Interviewer: What is the target, and where is its site?

Designer: It is a Lotus japonicus protein with a ribosomal L18e/L15P domain. The site spans helices, strands and adjoining loops, mostly toward the C-terminus.

Interviewer: The target sequence is: MTLMKRYVLRLFTSLKYITANVVDRNNGRIVATSSTVEHAMKESLECGRSCNAKAAAIVGEVLARRLKVEGLNEGEGRGIHVNVKKEVEKKGFKNQTKIWAVVNALKNNGVKLVLDDEDDTNSSWPNS

The starting binder, a nanobody numbered sequentially rather than by an antibody scheme, is: EVQLQESGGGLVQAGGSLRLSCAASGSTSSIRSMGWYRQAPGKQREVVAVITRGGFPLYVDSVKGRFTISRDNAKNTVYLQMNSLKPEDTAVYYCNVVLRDRGYSEEWGKGTLVTVSS

This is the structural model for those sequences.
Amino acid sequence: MTLMKRYVLRLFTSLKYITANVVDRNNGRIVATSSTVEHAMKESLECGRSCNAKAAAIVGEVLARRLKVEGLNEGEGRGIHVNVKKEVEKKGFKNQTKIWAVVNALKNNGVKLVLDDEDDTNSSWPNS
Amino acid sequence: EVQLQESGGGLVQAGGSLRLSCAASGSTSSIRSMGWYRQAPGKQREVVAVITRGGFPLYVDSVKGRFTISRDNAKNTVYLQMNSLKPEDTAVYYCNVVLRDRGYSEEWGKGTLVTVSS
């Protein structure tokens, strides 16, 4: 059984926090996580109760480091996939800046991040 | 197996406009999302705009209302219309495509320089 999108990035954002998870779709487990609610990250974030693009970038940088430790920064050659349309639509337009901050941080820190809006439930390819 | 040819860069005064084009050739049926990234001197590459295969455009906040991304799927070409240019828009602009063949990959253009003078 082969999943074309094995490792996927899921973002959870609010006014109070940003959490970024990489999920292995083969078993449903989170293989790496980064969140503004972590104690060590709170000291780096001087924004109080709000999260902004700087906080999102730090979340992305920490996640990139953790992916490298796990040997998963390139998703075993498949990349780590994010459906950017779904992330923007489900989290509202206000979170787009945070999403891009995470994306830029990951891509600039050695993560093979693949942006697409296609579901990977089947391997069918629609013609133009 | 996809080749990208960028055009439209150049020198322009602040407040001016440029239109970037990026034509893809080769195994173009595998193209999914297309986009533009930029890298200013001394800075890391950052996303500017992405357009999905279905035509859903996404922009960073710094260019919203000034830049418009579009694509012509019949020509396998992505465009970036850049209006109200500012000196901070000065960068090398790179075309990017996501490919789906047997797996997922990316291809990058060589970049086109945009210089905005004050």
């Amino acid at each position: 059984m082969t999943l074309m999108k094995r490792y996927v990035l899921r973002l959870f954002t609010s006014l109070k926090y940003i959490t970024a998870n990489v999920v292995d779709r083969n078993n449903g487990r989170i293989v790496a996580t980064s969140s503004t609610v972590e104690h060590a990250m709170k000291e780096s974030l001087e924004c109080g109760r709000s999260c902004n693009a700087k906080a999102a970038a730090i979340v992305g940088e920490v996640l990139a480091r953790r992916l490298k430790v796990e040997g998963l920064n390139e998703g075993e050659g498949r990349g780590i996939h994010v459906n950017v349309k779904k992330e923007v639509e489900k989290k509202g337009f206000k979170n787009q800046t945070k999403i891009w901050a995470v994306v830029n941080a990951l891509k600039n820190n050695g993560v093979k991040l693949v942006l697409d809006d296609e579901d990977d439930t089947n391997s069918s390819w629609p013609n133009s | 197996e996809v080749q990208l040819q960028e055009s439209g860069g150049g020198l322009v005064q602040a407040g001016g406009s440029l239109r970037l084009s990026c034509a893809a050739s080769g195994s173009t049926s595998s193209i999914r999302s297309m986009g533009w990234y930029r890298q200013a001197p001394g800075k890391q590459r950052e996303v500017v705009a992405v357009i999905t295969r279905g035509g859903f455009p996404l922009y960073v906040d710094s260019v919203k209302g000034r830049f418009t991304i579009s694509r012509d799927n019949a020509k396998n070409t992505v465009y970036l219309q850049m209006n109200s240019l500012k000196p901070e828009d000065t960068a090398v602009y790179y075309c990017n495509v996501v490919l789906r063949d047997r797996g997922y990959s990316e291809e990058w253009g060589k970049g086109t320089l945009v210089t905005v003078s004050s």

How are the mutations judged?

Designer: Each step is compared with the reference, the best design so far. Nothing here has been made or assayed; structures and outcomes alike are computed.

Interviewer: In the binder's CDR2, T52 hydrogen-bonds to target D117 and F56 rests on target K85. What affinity change is expected for T52I+F56I?

Designer: A large decrease, with no reliable pose. Losing the hydroxyl, the ring or both may be responsible.

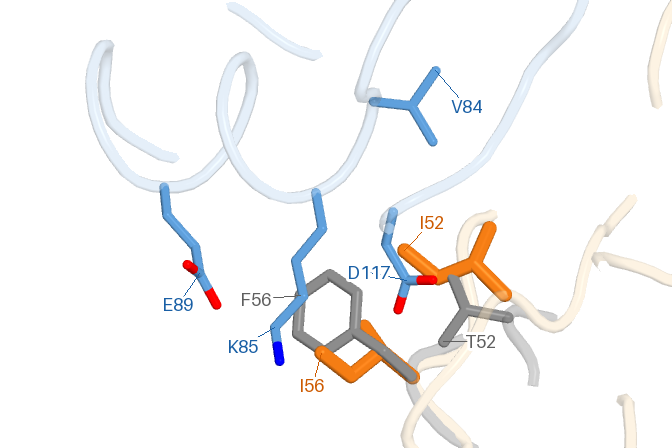
T52I+F56I overlaid on the reference pose near target K85 and D117, with old side chains gray, new ones orange and target residues blue. Each close-up shows one of several predicted models, with close polar atoms joined by dashes; a bond that most other predictions lack is treated as absent in the text.

Interviewer: Binder L58 contacts target V84, V88 and W100, while Y104 in CDR3 contacts H81 and V114. Does L58I+Y104R hurt?

Designer: Yes, predicted binding suffers badly. I58 keeps V84 and W100 but loses V88, and R104 finds no steady partner. Reduced hydrophobic contact could explain it.

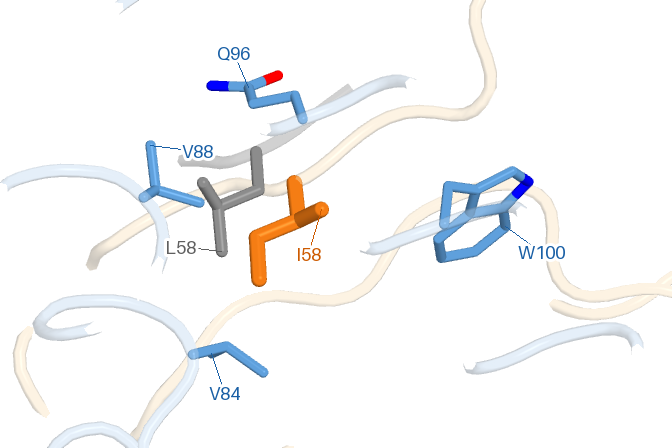
L58I beside target V84, V88 and W100.

Interviewer: Predict the effect of T52S+L58I, at those same contacts with target D117 and the W100 patch.

Designer: Complex formation is predicted to be strongly disfavoured, and placement becomes uncertain. Serine keeps a hydroxyl, so threonine's methyl or leucine's shape may matter.

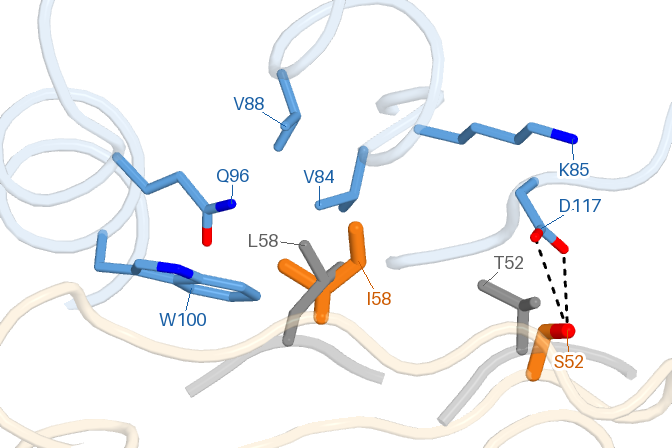
T52S+L58I near target V84, W100 and D117.

Interviewer: Binder S29 has no steady contact, and R102 grazes target M4. Is S29R+R102Q bad news?

Designer: Neither good nor bad, the prediction says. R29 stays unengaged and Q102 still only brushes M4, so the reference stands.

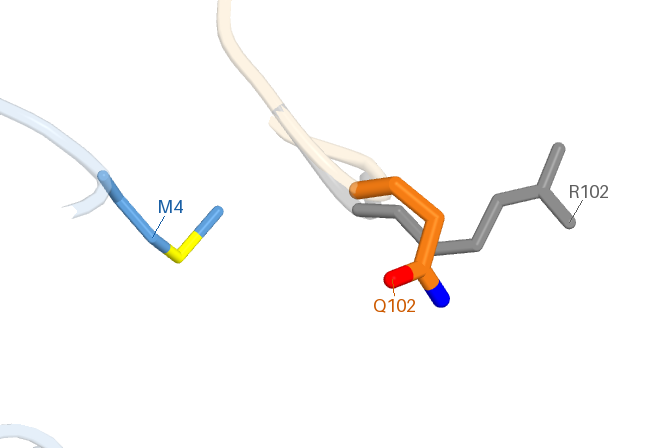
R102Q beside target M4.

Interviewer: Binder R32 in CDR1 forms salt bridges with target D116 and E118, and L58 sits on the W100 patch. How does R32Y+L58Y alter recognition?

Designer: Predicted recognition improves, making this the reference. Y32 lies against D116 without the salt bridges. Y58 contacts V84, K85 and W100 and hydrogen-bonds to D117. A ring with a polar tip plausibly suits that mixed surface, though neither mutation is isolated.

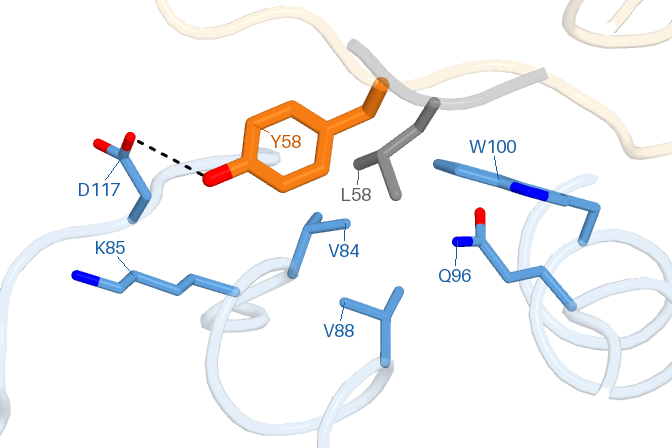
L58Y among target V84, K85, W100 and D117.

Interviewer: Binder Y58 has that D117 bond, while Y104 touches target R78, H81 and V114 and bonds to K112 through its backbone. Explain what Y58F+Y104N does.

Designer: It severely impairs predicted binding, leaving no dependable pose. Either the missing hydroxyl at 58 or the missing ring at 104 could contribute.

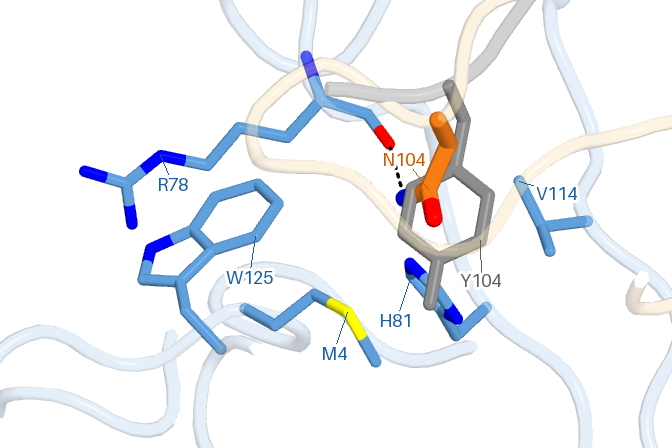
Y104N near target R78, H81 and V114.

Interviewer: Binder Y58 spans target W100 and D117, and E106 pairs with target K107. What change is expected for Y58I+E106M?

Designer: A steep drop in predicted affinity, with no settled docking. Removing both an aromatic contact and a charge pair is the likely cause.

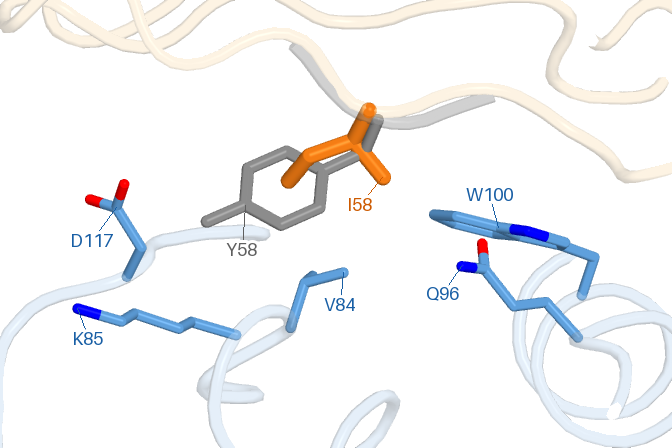
Y58I overlaid on the reference pose near target V84, W100 and D117.

Interviewer: Binder S33 skims target L115, and T52 rests against D117. Before I order S33N+T52K, does it hurt?

Designer: Yes, greatly, in the prediction, and the pose is unresolved. Lysine might seem suited to an aspartate, but these larger residues may lack room.

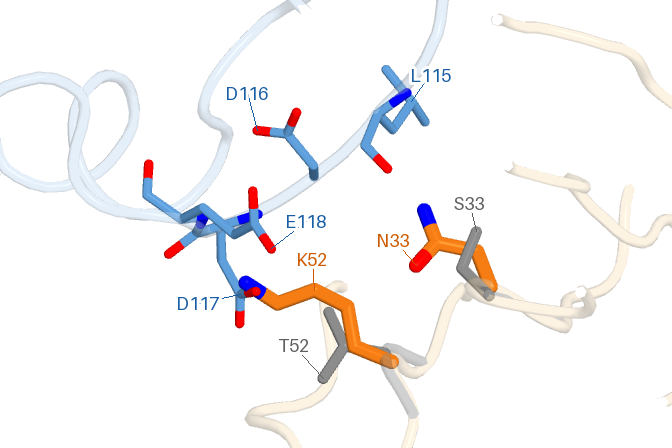
S33N+T52K overlaid on the reference pose near target L115 and D117.

Interviewer: Binder R102 and G103 hold no steady contacts. Predict the outcome of R102Y+G103A.

Designer: The complex is predicted to be heavily disfavoured, without a trustworthy pose. Lost contacts don't explain it; perhaps CDR3 needs glycine's backbone freedom.

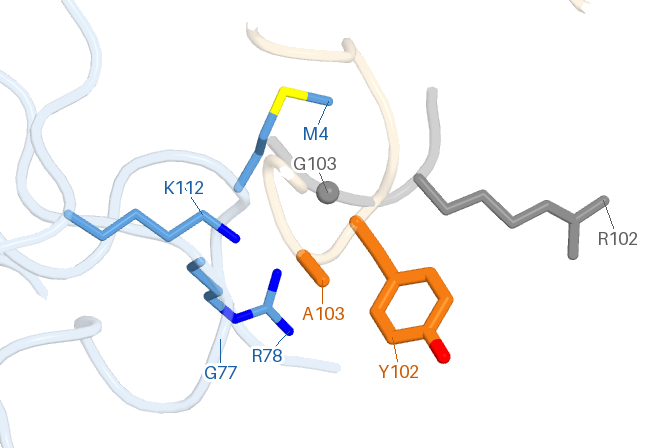
R102Y+G103A near target G77, R78 and K112.

Interviewer: Binder V98 leans on target V114, and R102 remains unpartnered. Is V98T+R102E bad news?

Designer: No, it's predicted good news, and becomes the reference. E102 forms a salt bridge with target R78, T98 only grazes V114, and binder G103 gains a backbone bond to K112. Charge matching is a plausible reason, though T98 may share the credit.

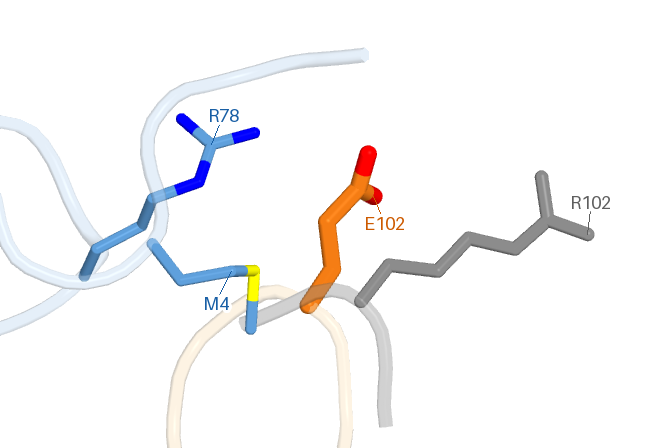
R102E near target M4 and R78.

Interviewer: Binder Y32 lies on target D116, and P57 has no steady partner. How does Y32R+P57I alter recognition?

Designer: Modelled recognition improves, and both carry forward. R32 regains salt bridges with D116 and E118 and touches V114, which probably suits this acidic stretch. I57 makes no steady contact, but could help indirectly. The pose shifts, taking binder Y58 off V84 and K85 and leaving it on Q96 and W100.

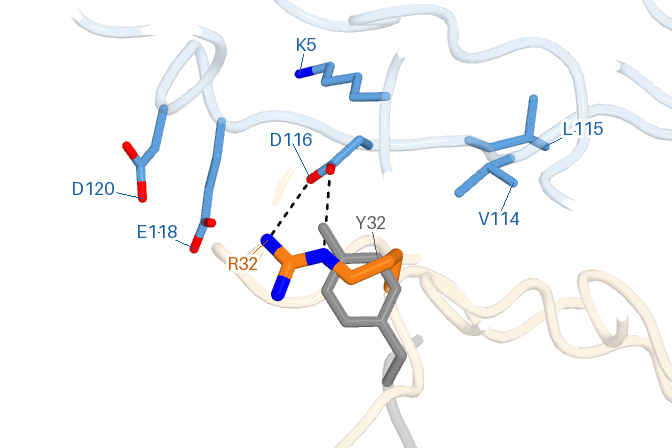
Y32R beside target V114, D116 and E118.

Interviewer: Binder G54 now bonds through its backbone to target D117, and G103 to the backbone of target G77. Explain what G54Q+G103Y does.

Designer: It greatly impairs predicted binding. Q54 rests on D117, while Y103 contacts G77 and R78 and makes a backbone bond to K112. The pose moves, and binder R32 loses its packing against V114 and D116. The added bulk may displace the loops.

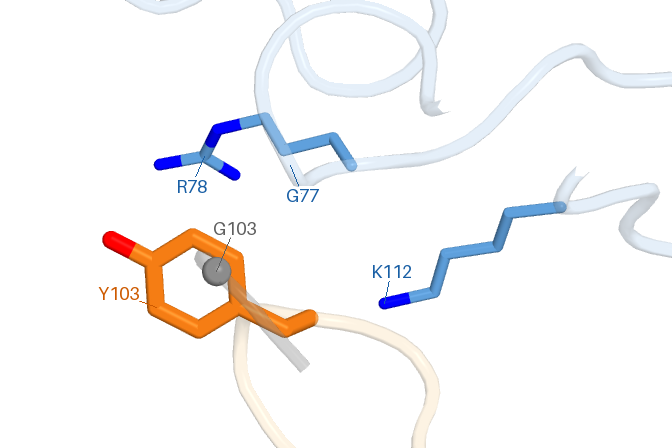
G103Y near target G77, R78 and K112.

Interviewer: Binder G54 has that D117 bond, and S105 lightly brushes target R78, G79 and K112 through V114. What is expected for G54L+S105K?

Designer: A decrease in predicted affinity. L54 keeps the bond and touches D117 and E118, while K105 pairs with target E74. But binder R32 loses its salt bridge to D116, and E102 its bridge to R78, apparently outweighing the gains.

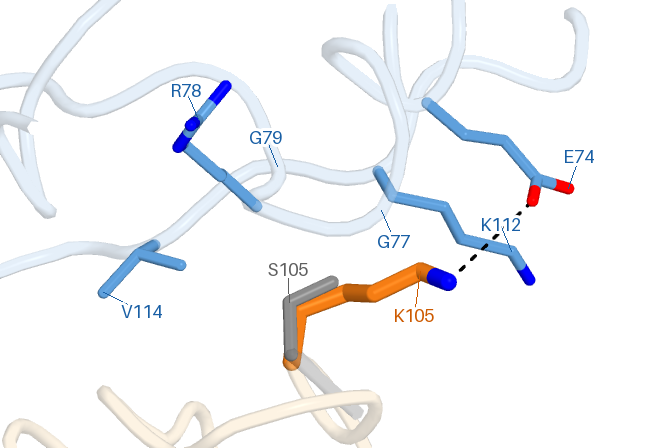
S105K near target E74, G79 and K112.

Interviewer: Binder Y58 rests on target Q96 and W100. T98 now contacts L113 and V114 and hydrogen-bonds to the L115 backbone. Does Y58I+T98L hurt?

Designer: Yes, predicted binding falls sharply, and no clear pose emerges. Leucine cannot replace threonine's side-chain bond to that strand, and the ring at 58 goes too.

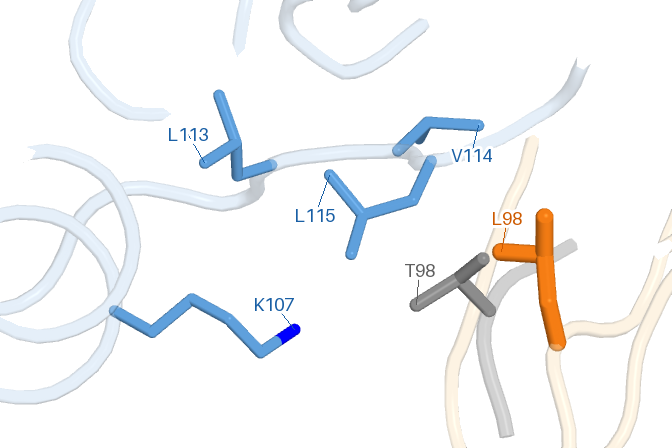
T98L beside target L113, V114 and L115.

Interviewer: Binder G54 bonds to target D117, and N96 just reaches K107. Predict the outcome of G54L+N96G.

Designer: The complex is predicted to be strongly disfavoured, its arrangement uncertain. L54 allowed a pose earlier, so glycine may loosen the base of CDR3.

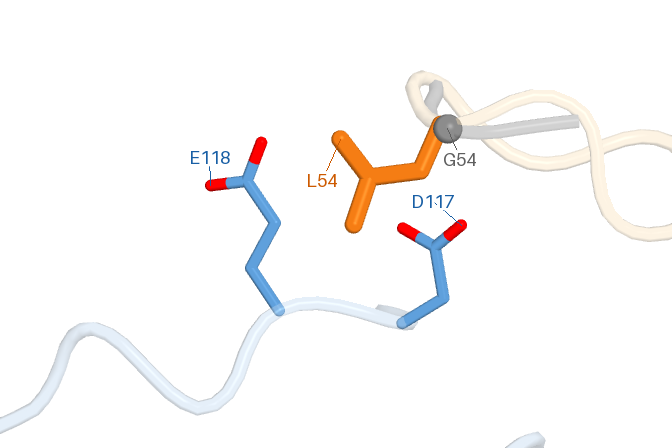
G54L overlaid on the reference pose near target D117 and E118.

Interviewer: Binder F56 covers target V84, K85, V88 and D117, while S105 skims the region around K112. Is F56Y+S105R bad news?

Designer: Yes, very bad for predicted binding. Y56 instead meets target E89 and F93, R105 grazes W100, and CDR3 loses its bonds to G77 and R78. This suggests a displaced binder, which either mutation could cause.

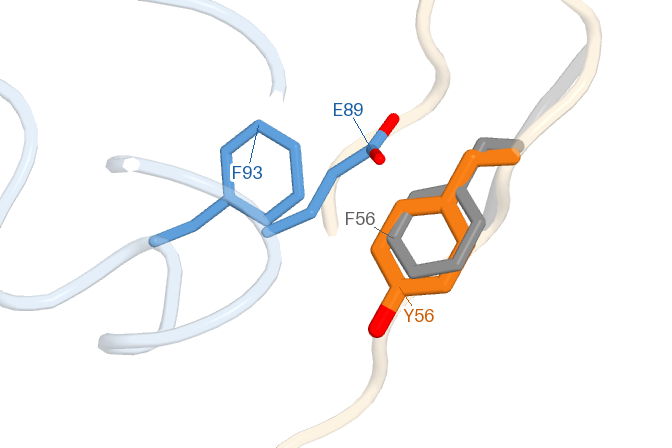
F56Y near target E89 and F93, with the old binder overlaid on the new pose.

Interviewer: Binder L99 grazes target V114, and Y104 now bonds backbone to backbone with G77. How does L99T+Y104K alter recognition?

Designer: Predicted recognition is essentially unchanged, so the reference stays. Both contacts persist, presumably because neither depends much on the side chain in this pose. Binder E102 loses its R78 bridge, so that pair may be dispensable here.

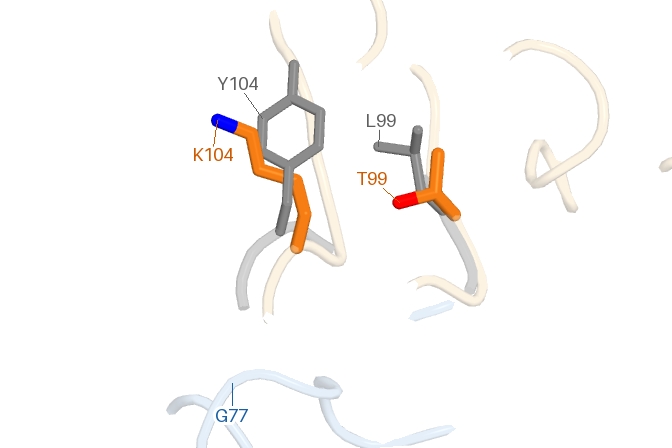
L99T+Y104K with target G77.

Interviewer: Binder T98 holds the target's L113 to L115 strand, and E106 pairs with K107 and K112. Explain what T98L+E106M does.

Designer: It sharply impairs predicted binding, with no credible pose. The likely cause is replacing polar partners with hydrocarbon-rich side chains that cannot make those bonds.

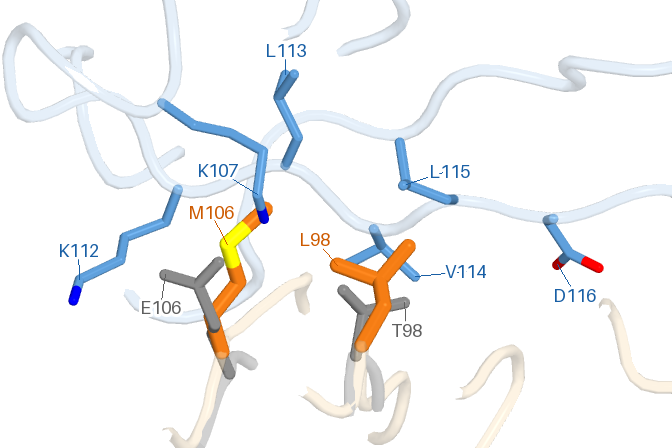
T98L+E106M overlaid on the reference pose near target K107, K112 and L115.

Interviewer: Which design is best overall?

Designer: The reference after Y32R+P57I. It carries P57I+L58Y+V98T+R102E relative to the start, with R32 restored. Its predicted binding is far better, and its interface is modelled with confidence.

Its sequence is: EVQLQESGGGLVQAGGSLRLSCAASGSTSSIRSMGWYRQAPGKQREVVAVITRGGFIYYVDSVKGRFTISRDNAKNTVYLQMNSLKPEDTAVYYCNVTLRDEGYSEEWGKGTLVTVSS

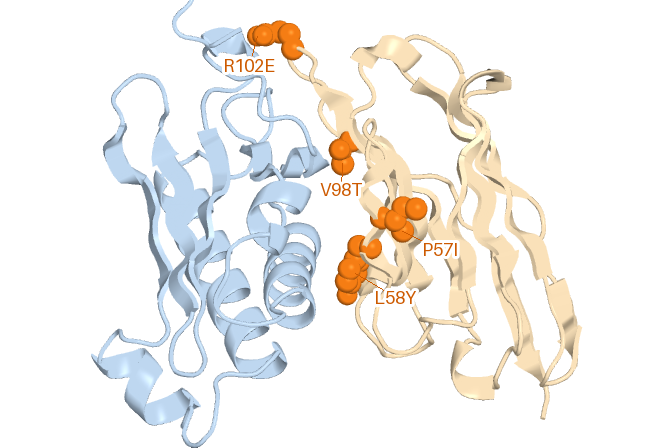
The final complex, with the target pale blue, the binder pale orange and side chains differing from the start as orange spheres.

Interviewer: What does this target want from a binder?

Designer: The predictions favour hydrophobic cover on its helices: binder V47, V50 and Y58 on target W100, and F56 on V84, K85 and V88. They favour small hydroxyl residues along the strand and the loop beyond, with binder S33 and T98 bonding to the L115 backbone and T52 to D117. They also favour matched charges: binder R32 against D116 and E118, E106 against K107 and K112, and, less certainly, E102 against R78.

The predictions argue against isoleucine at binder 58, replacing T52, enlarging G54 or G103, long basic residues at 105, and hydrophobic substitutes for T98 or E106. Because the mutations come in pairs, these preferences at single positions remain inferences.